A loop glycine, with no side chain to shield its backbone, marks the site where an antibody Fv is modelled against a DUF1801 domain-containing protein from Chloroflexota. Every structure and binding outcome here is computed; none is measured.

Target: MTEARLEATFQALRELLVPFVSQLELEADDAAEYSLDTPHIQSNRKRLFFGAVRQASRYVSYHLMPVYTDPDLLDGISPQLRKRMQGKSCFNLREPDRELIDELRELTASAFERYREKGYLEPRPLT

Starting binder: VH: QVQLQQSRAELARPGASVKMSCKASGYTFTDYNMQWVKQRPGQALEWIGYINPSDGTSKNNQKFKDKATLTADKSSSTAYMQLSSLTSDDSAVYYCARFLFASSYWGQGTTLTVSS VL: DIVLTQSPAILSVTPGDSVSLSCRASQSSYVLTHWYQQRSHESPRLLITYNSKLQSGIPSRFSGNGSGTDFTLNINSVETEDFGMYFCQQRRNNAITFGGGTKLEIK

Structure prediction before any mutation:
């Protein structure tokens, strides 16, 4: 029962990232991880991370890097979603709570837009 | 069942302050932000701001930064909005709402009339 | 802040007509639009979330679509209980914005 619930949670959270894959770089897509980077190359020569969903043994973790770089994106999230945070950019869920999934959907869209506004959806300019 | 019961209509003079309430029931009050919305007769809805009843933090739309003060009392499951320095532009219906994008619960509204 | 412009401001129709209500955002960006109905003397009621997701208990004659800056609420075969105000809503940069509204009225 818990394994099936975690799988449903993984799929529900994965679906929040799928709409953005055409503008991002797919880094992992398997039963335990779905991960997207931006095309933006950082000073350390690695692509800037956007977000991921990762299966853990007792929960599913949902990662959104933009909320780490721009914590004001977290203003106005529900106390219920806030309680699920671990660290500065990760949300842990054990079940596909419809209200939390819907709230994360909106947050993901806002996070993506913030990266777009900062120019992170484009490779570094040639010039 | 989720219910948001707002305080009764208010009549006030220009320059005064009023404090209206929104009593929540049917859910864990501290698990959700409470939103406040203004609507003048025949006009659009305007978002005022929210209060986080778990920690007392709030944020207002910039338009209402100096107009509205949002608070909450955990022990009574009640959110409050105080409007200050009233003018005729403040005459409106004011709603409290608990809305996440998949669900929406609204109070019945509190009518404020500001007249000289 | 995003400005949401709804058009038309007033839409006069006969029951049975099909209509489309427009919501246009001032900025070209990826955003999610929600739609509310407000009948006379009532609080708003959520109809559509995330551009197109119909809420439980809302009749299937309502639908939503759109992307970019242009979003639409459709009502197929308007019924008498559908008359009232319709508002779009978006959240962006931690601000909630409502459109100016469209009044759907009987012709």

Numbering is sequential along each chain. Binder residues are labelled heavy or light, and unlabelled ones are the target's. The baseline is the best design so far.

## Candidate 1

Heavy Asp31 forms a salt bridge with Lys83 and a backbone hydrogen bond with Gln80. Light Arg92 pairs with Glu113 and Glu117. Do heavy aspartate 31 to tyrosine and light arginine 92 to serine tighten binding?

Prediction: No, binding is far weaker. No reliable pose emerges, possibly because both edits remove complementary charges.

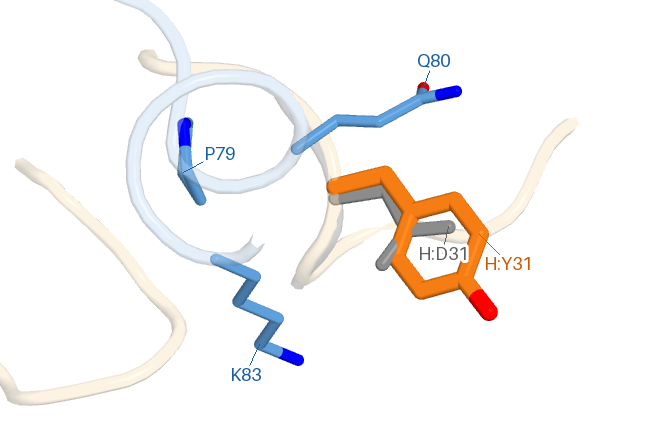
Heavy aspartate 31 to tyrosine near Gln80 and Lys83, with the old side chain gray, the new orange and target residues blue. These views use one predicted model apiece and draw its polar contacts as dashes; a bond that most other predictions lack is treated as absent in the text.

## Candidate 2

Heavy Asn33 hydrogen-bonds to the Gly76 and Ile77 backbone, while light Leu32 rests on Arg105 and Ala109. Which way do heavy asparagine 33 to glutamine and light leucine 32 to histidine push binding?

Prediction: Sharply downward. The complex is too uncertain to read. Glutamine may overreach the loop, or histidine may suit leucine's niche poorly.

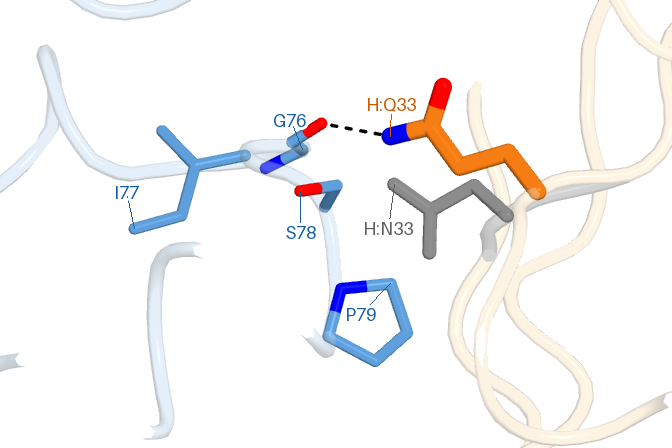
Heavy asparagine 33 to glutamine near Gly76 and Ile77.

## Candidate 3

Heavy Leu100 lies against Glu99. Light Tyr30 touches Phe20 and makes a backbone hydrogen bond with Glu113. Do heavy leucine 100 to arginine and light tyrosine 30 to serine make the binder less effective?

Prediction: Yes, much less effective. No dependable arrangement appears; losing the ring beside Phe20 may contribute.

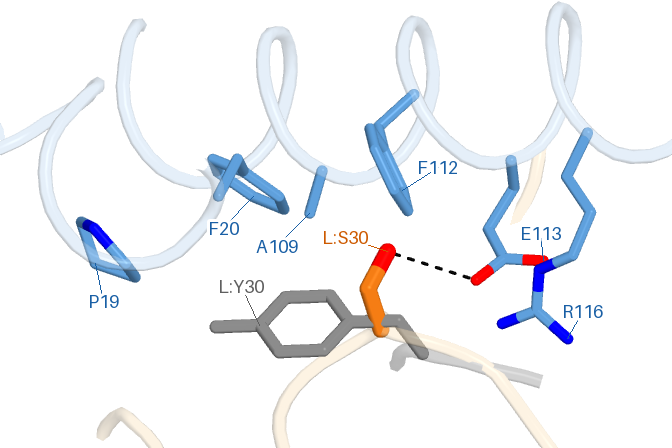
Light tyrosine 30 to serine near Phe20 and Glu113.

## Candidate 4

Heavy Asn52 grazes Pro79, and light Lys53 sits near the like-charged Arg105. With heavy asparagine 52 to aspartate and light lysine 53 to glutamine, can the candidate out-bind the baseline?

Prediction: No, it falls far short. Its placement is uncertain, and the old contacts do not explain why.

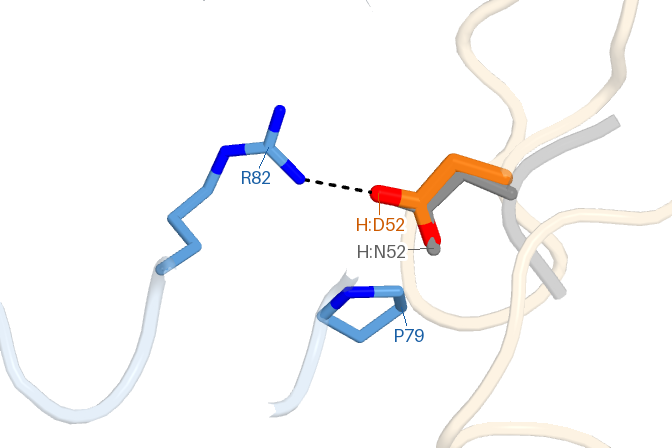
Heavy asparagine 52 to aspartate near Pro79 and Arg82.

## Candidate 5

Heavy Leu100 meets Glu99, and heavy Phe101 meets Glu106. With heavy leucine 100 to phenylalanine and heavy phenylalanine 101 to histidine, does the binder hold on differently?

Prediction: Yes, its hold loosens. The phenylalanine touches Ser78 and Glu99, and the histidine bonds to Glu99's backbone. However, heavy Arg98 and heavy Ser103 lose their bonds to Glu99, suggesting the new rings disturb that network.

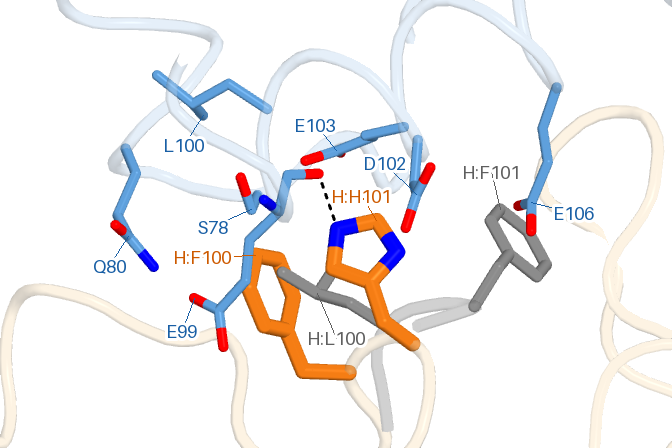
Heavy leucine 100 to phenylalanine and phenylalanine 101 to histidine near Glu99 and Asp102.

## Candidate 6

Heavy Asn33 bonds to the loop backbone, and light Tyr30 contacts Phe20 and Glu113. True or false: heavy asparagine 33 to methionine with light tyrosine 30 to phenylalanine weakens binding.

Prediction: True, it weakens. The phenylalanine nestles among Pro19, Phe20, Gln23 and Phe112, but methionine merely leans on Gly76. The lost hydrogen bonds probably outweigh the added packing.

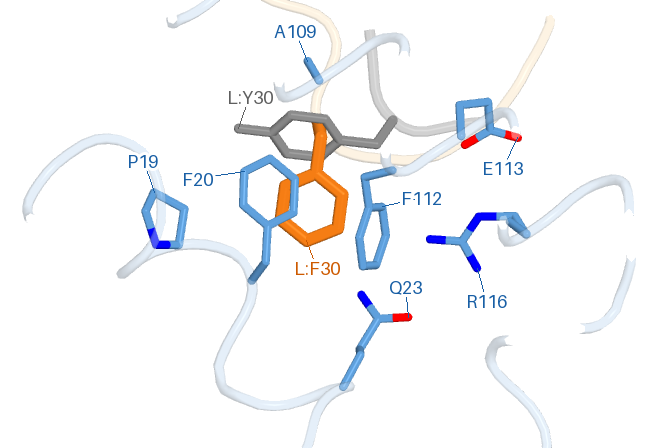
Light tyrosine 30 to phenylalanine near Phe20 and Phe112.

## Candidate 7

Heavy Phe101 lies on Glu106, while light Val31 has no consistent partner. Do heavy phenylalanine 101 to alanine and light valine 31 to phenylalanine tighten binding?

Prediction: Yes, binding is far tighter. The alanine meets Asp102, and the new ring covers Ala109, Ser110 and Glu113. Small helix residues plausibly welcome a ring more than acidic ones do, though neither edit is tested alone. Both enter the baseline.

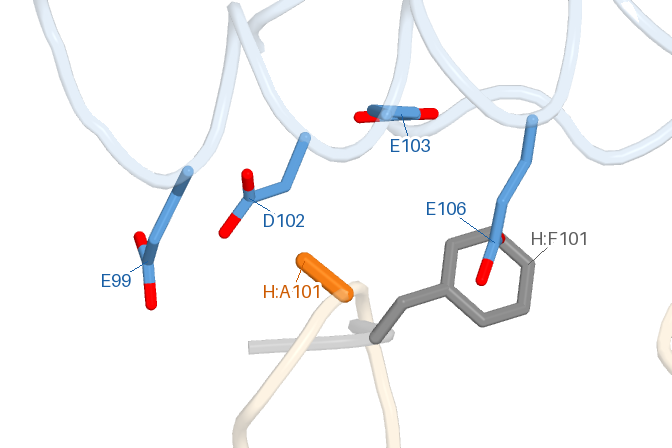
Heavy phenylalanine 101 to alanine near Asp102 and Glu106.

## Candidate 8

Heavy Ser54 touches Pro79, and light Arg91 now packs and forms a salt bridge with Glu106. Which way do heavy serine 54 to methionine and light arginine 91 to lysine push binding?

Prediction: Downward. Methionine finds no additional partner. Lysine still touches Glu106 but drops the salt bridge, a possible cause.

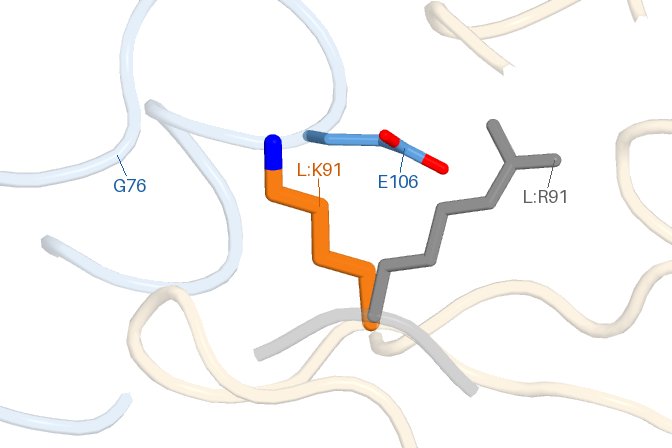
Light arginine 91 to lysine near Gly76 and Glu106.

## Candidate 9

Heavy Arg98 pairs with Glu99, and heavy Leu100 now rests on Glu103. Do heavy arginine 98 to lysine and heavy leucine 100 to valine make the binder less effective?

Prediction: No, about equally effective. Both replacements only brush Glu99, suggesting the original contacts are dispensable here. The baseline stands.

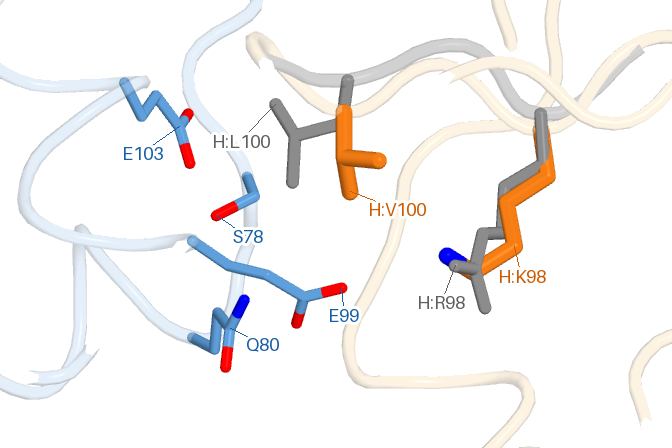
Heavy arginine 98 to lysine and leucine 100 to valine near Glu99 and Glu103.

## Candidate 10

Heavy Tyr50 touches Gly76 and bonds to its backbone; light Lys53 now lacks a steady contact. With heavy tyrosine 50 to methionine and light lysine 53 to arginine, can the candidate out-bind the baseline?

Prediction: Yes, it can. Methionine retains the Gly76 packing without the bond. Arginine gains a salt bridge to Asp102, which may outweigh repulsion from the target's nearby Arg98 and Arg105. Both edits carry forward.

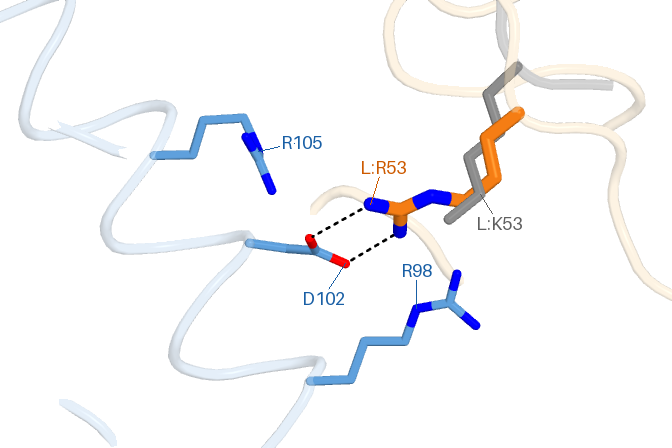
Light lysine 53 to arginine near Asp102 and Arg105.

## Candidate 11

Heavy Ser54 skims Pro79, and light Thr33 has no regular target contact. With heavy serine 54 to tyrosine and light threonine 33 to leucine, does the binder hold on differently?

Prediction: Yes, it holds less well. Tyrosine reaches Pro79 and Lys83, while leucine finds no partner. Light Tyr30 loses its Gln23 bond and light Phe31 leaves Ala109, so the leucine may reshape their loop.

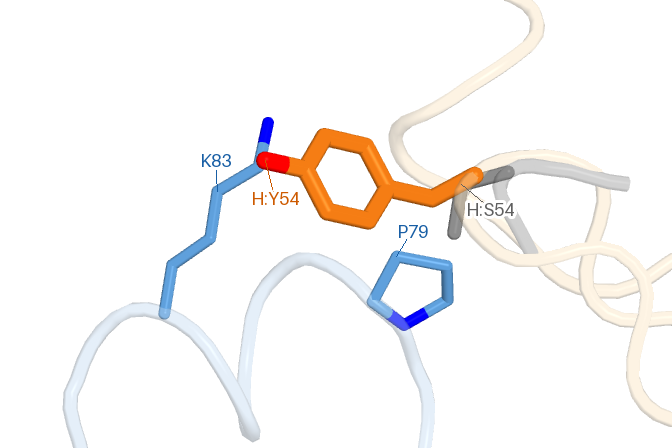
Heavy serine 54 to tyrosine near Pro79 and Lys83.

## Candidate 12

Light Arg91 touches Glu106. Light Asn94 bonds to the Leu73 and Asp75 backbone and contacts Gly76 and Ile77. True or false: light arginine 91 to lysine with light asparagine 94 to glycine weakens binding.

Prediction: True, binding drops. Lysine stays on Glu106, but glycine hardly reaches Gly76. The missing amide probably matters, although this lysine also features in the weaker candidate 8.

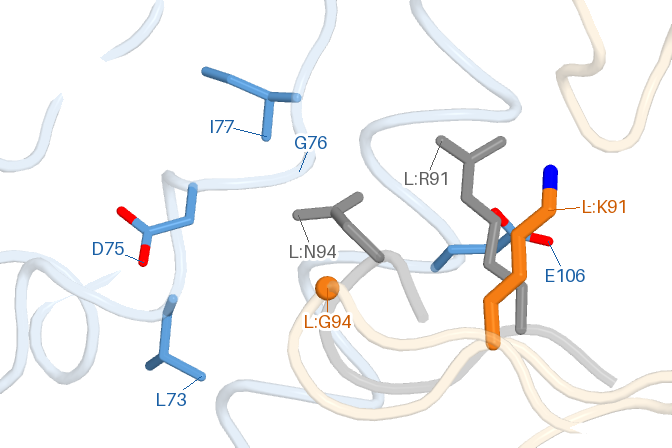
Light arginine 91 to lysine and asparagine 94 to glycine near Asp75, Gly76 and Glu106.

## Candidate 13

Heavy Ser103 hydrogen-bonds to Glu99, and light Asn93 bonds to Ser110 through both side chain and backbone. Do heavy serine 103 to alanine and light asparagine 93 to phenylalanine tighten binding?

Prediction: Yes, binding is tighter. Alanine gives up its contact, but phenylalanine keeps the backbone bond and settles among Leu73, Ser110, Glu113 and Arg114. Burying the ring plausibly repays the lost bonds. Both edits join the baseline.

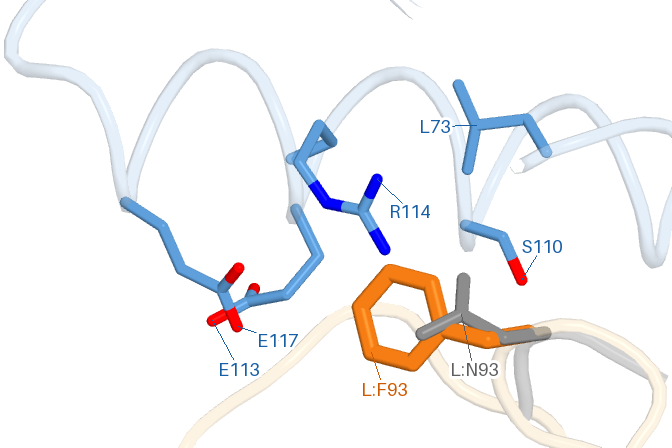
Light asparagine 93 to phenylalanine near Leu73, Ser110 and Arg114.

## Candidate 14

Heavy Lys59 grazes Asp75 and Gly76. Light Tyr30 contacts Phe20 and Phe112 and bonds to Gln23. Which way do heavy lysine 59 to aspartate and light tyrosine 30 to arginine push binding?

Prediction: Steeply downward. No trustworthy pose remains. Aspartate may repel Asp75, and arginine may fit the aromatic patch poorly.

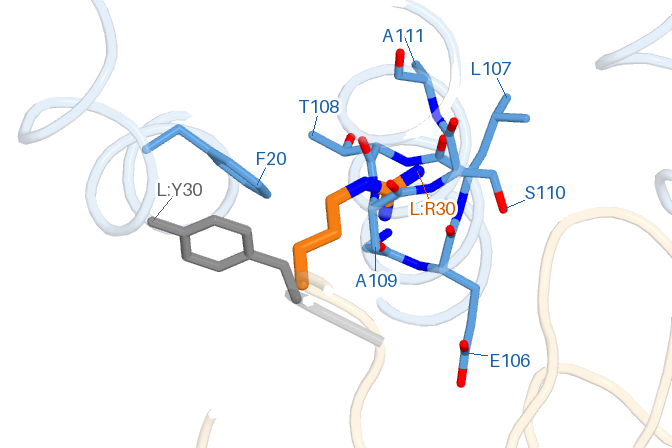
Light tyrosine 30 to arginine, overlaid on the baseline's pose, with Phe20 and Ala109.

## Candidate 15

Heavy Tyr32 touches and hydrogen-bonds to Glu99, while heavy Ala101 meets Asp102. Do heavy tyrosine 32 to leucine and heavy alanine 101 to threonine make the binder less effective?

Prediction: No, it is about as effective. Leucine turns to Gln80, and threonine bonds to Asp102 and, through its backbone, Glu99. Gains and losses may cancel. Neither edit is kept.

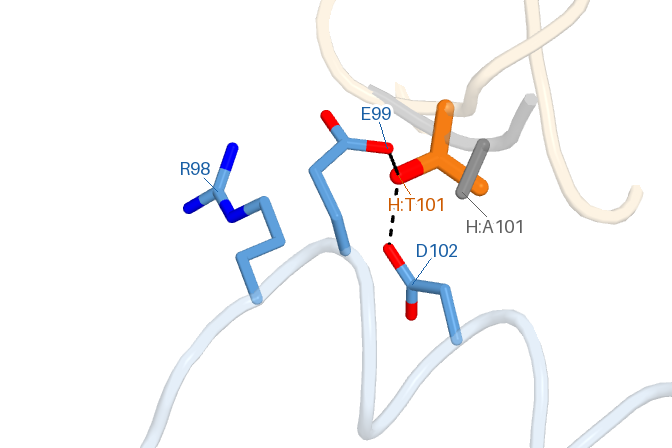
Heavy alanine 101 to threonine near Glu99 and Asp102.

## Candidate 16

Heavy Tyr32 engages Glu99, and light Arg53 pairs with Asp102 beside Arg105. With heavy tyrosine 32 to asparagine and light arginine 53 to methionine, can the candidate out-bind the baseline?

Prediction: No, it trails badly. Asparagine makes only glancing contacts, methionine has no steady ones, and light His34 and light Tyr50 lose Glu106. Since candidate 15 tolerates replacing heavy Tyr32, the lost salt bridge is a plausible cause, though asparagine may also serve worse than leucine.

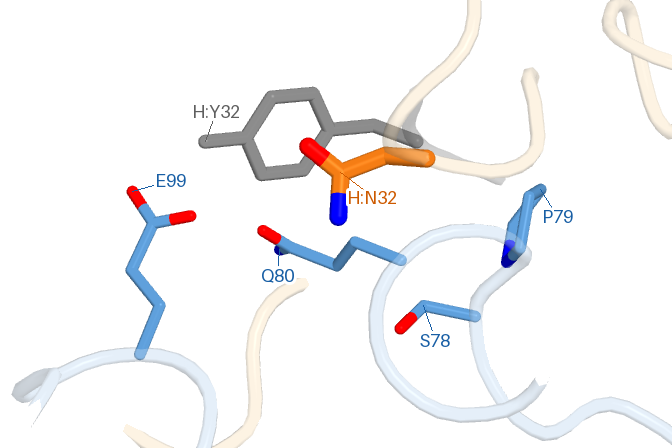
Heavy tyrosine 32 to asparagine near Gln80 and Glu99.

## What the target wants

Candidate 13 is the best design, with a confidently modelled interface and far stronger predicted binding than the start. It carries heavy Met50, Ala101 and Ala103, and light Phe31, Arg53 and Phe93.

Final binder: VH: QVQLQQSRAELARPGASVKMSCKASGYTFTDYNMQWVKQRPGQALEWIGMINPSDGTSKNNQKFKDKATLTADKSSSTAYMQLSSLTSDDSAVYYCARFLAAASYWGQGTTLTVSS VL: DIVLTQSPAILSVTPGDSVSLSCRASQSSYFLTHWYQQRSHESPRLLITYNSRLQSGIPSRFSGNGSGTDFTLNINSVETEDFGMYFCQQRRFNAITFGGGTKLEIK

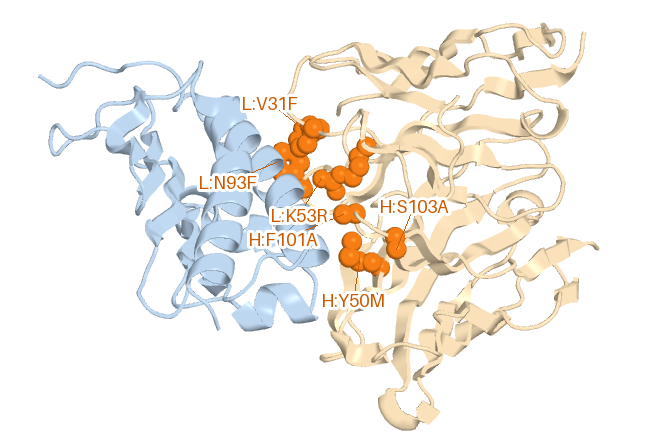
The final complex, target pale blue and binder pale orange, with changed side chains as orange spheres.

Because edits come in pairs, individual preferences are inferred. The predictions favor aromatic rings at light 30, 31 and 93, covering Phe20, the helix face around Ala109 and Ser110, and Leu73. They favor short amides at heavy 33 and light 94 to bond with the backbone around Gly76. Charges do best when matched, with light Arg53 facing Asp102, light Arg91 near Glu106 and heavy Asp31 facing Lys83. Heavy 101 suits a small side chain, while heavy 98 and 100 tolerate conservative edits.

The predictions discourage removing the ring at light 30, replacing the loop-binding amides, enlarging heavy 54, neutralizing light 53 or placing an acid opposite Asp75.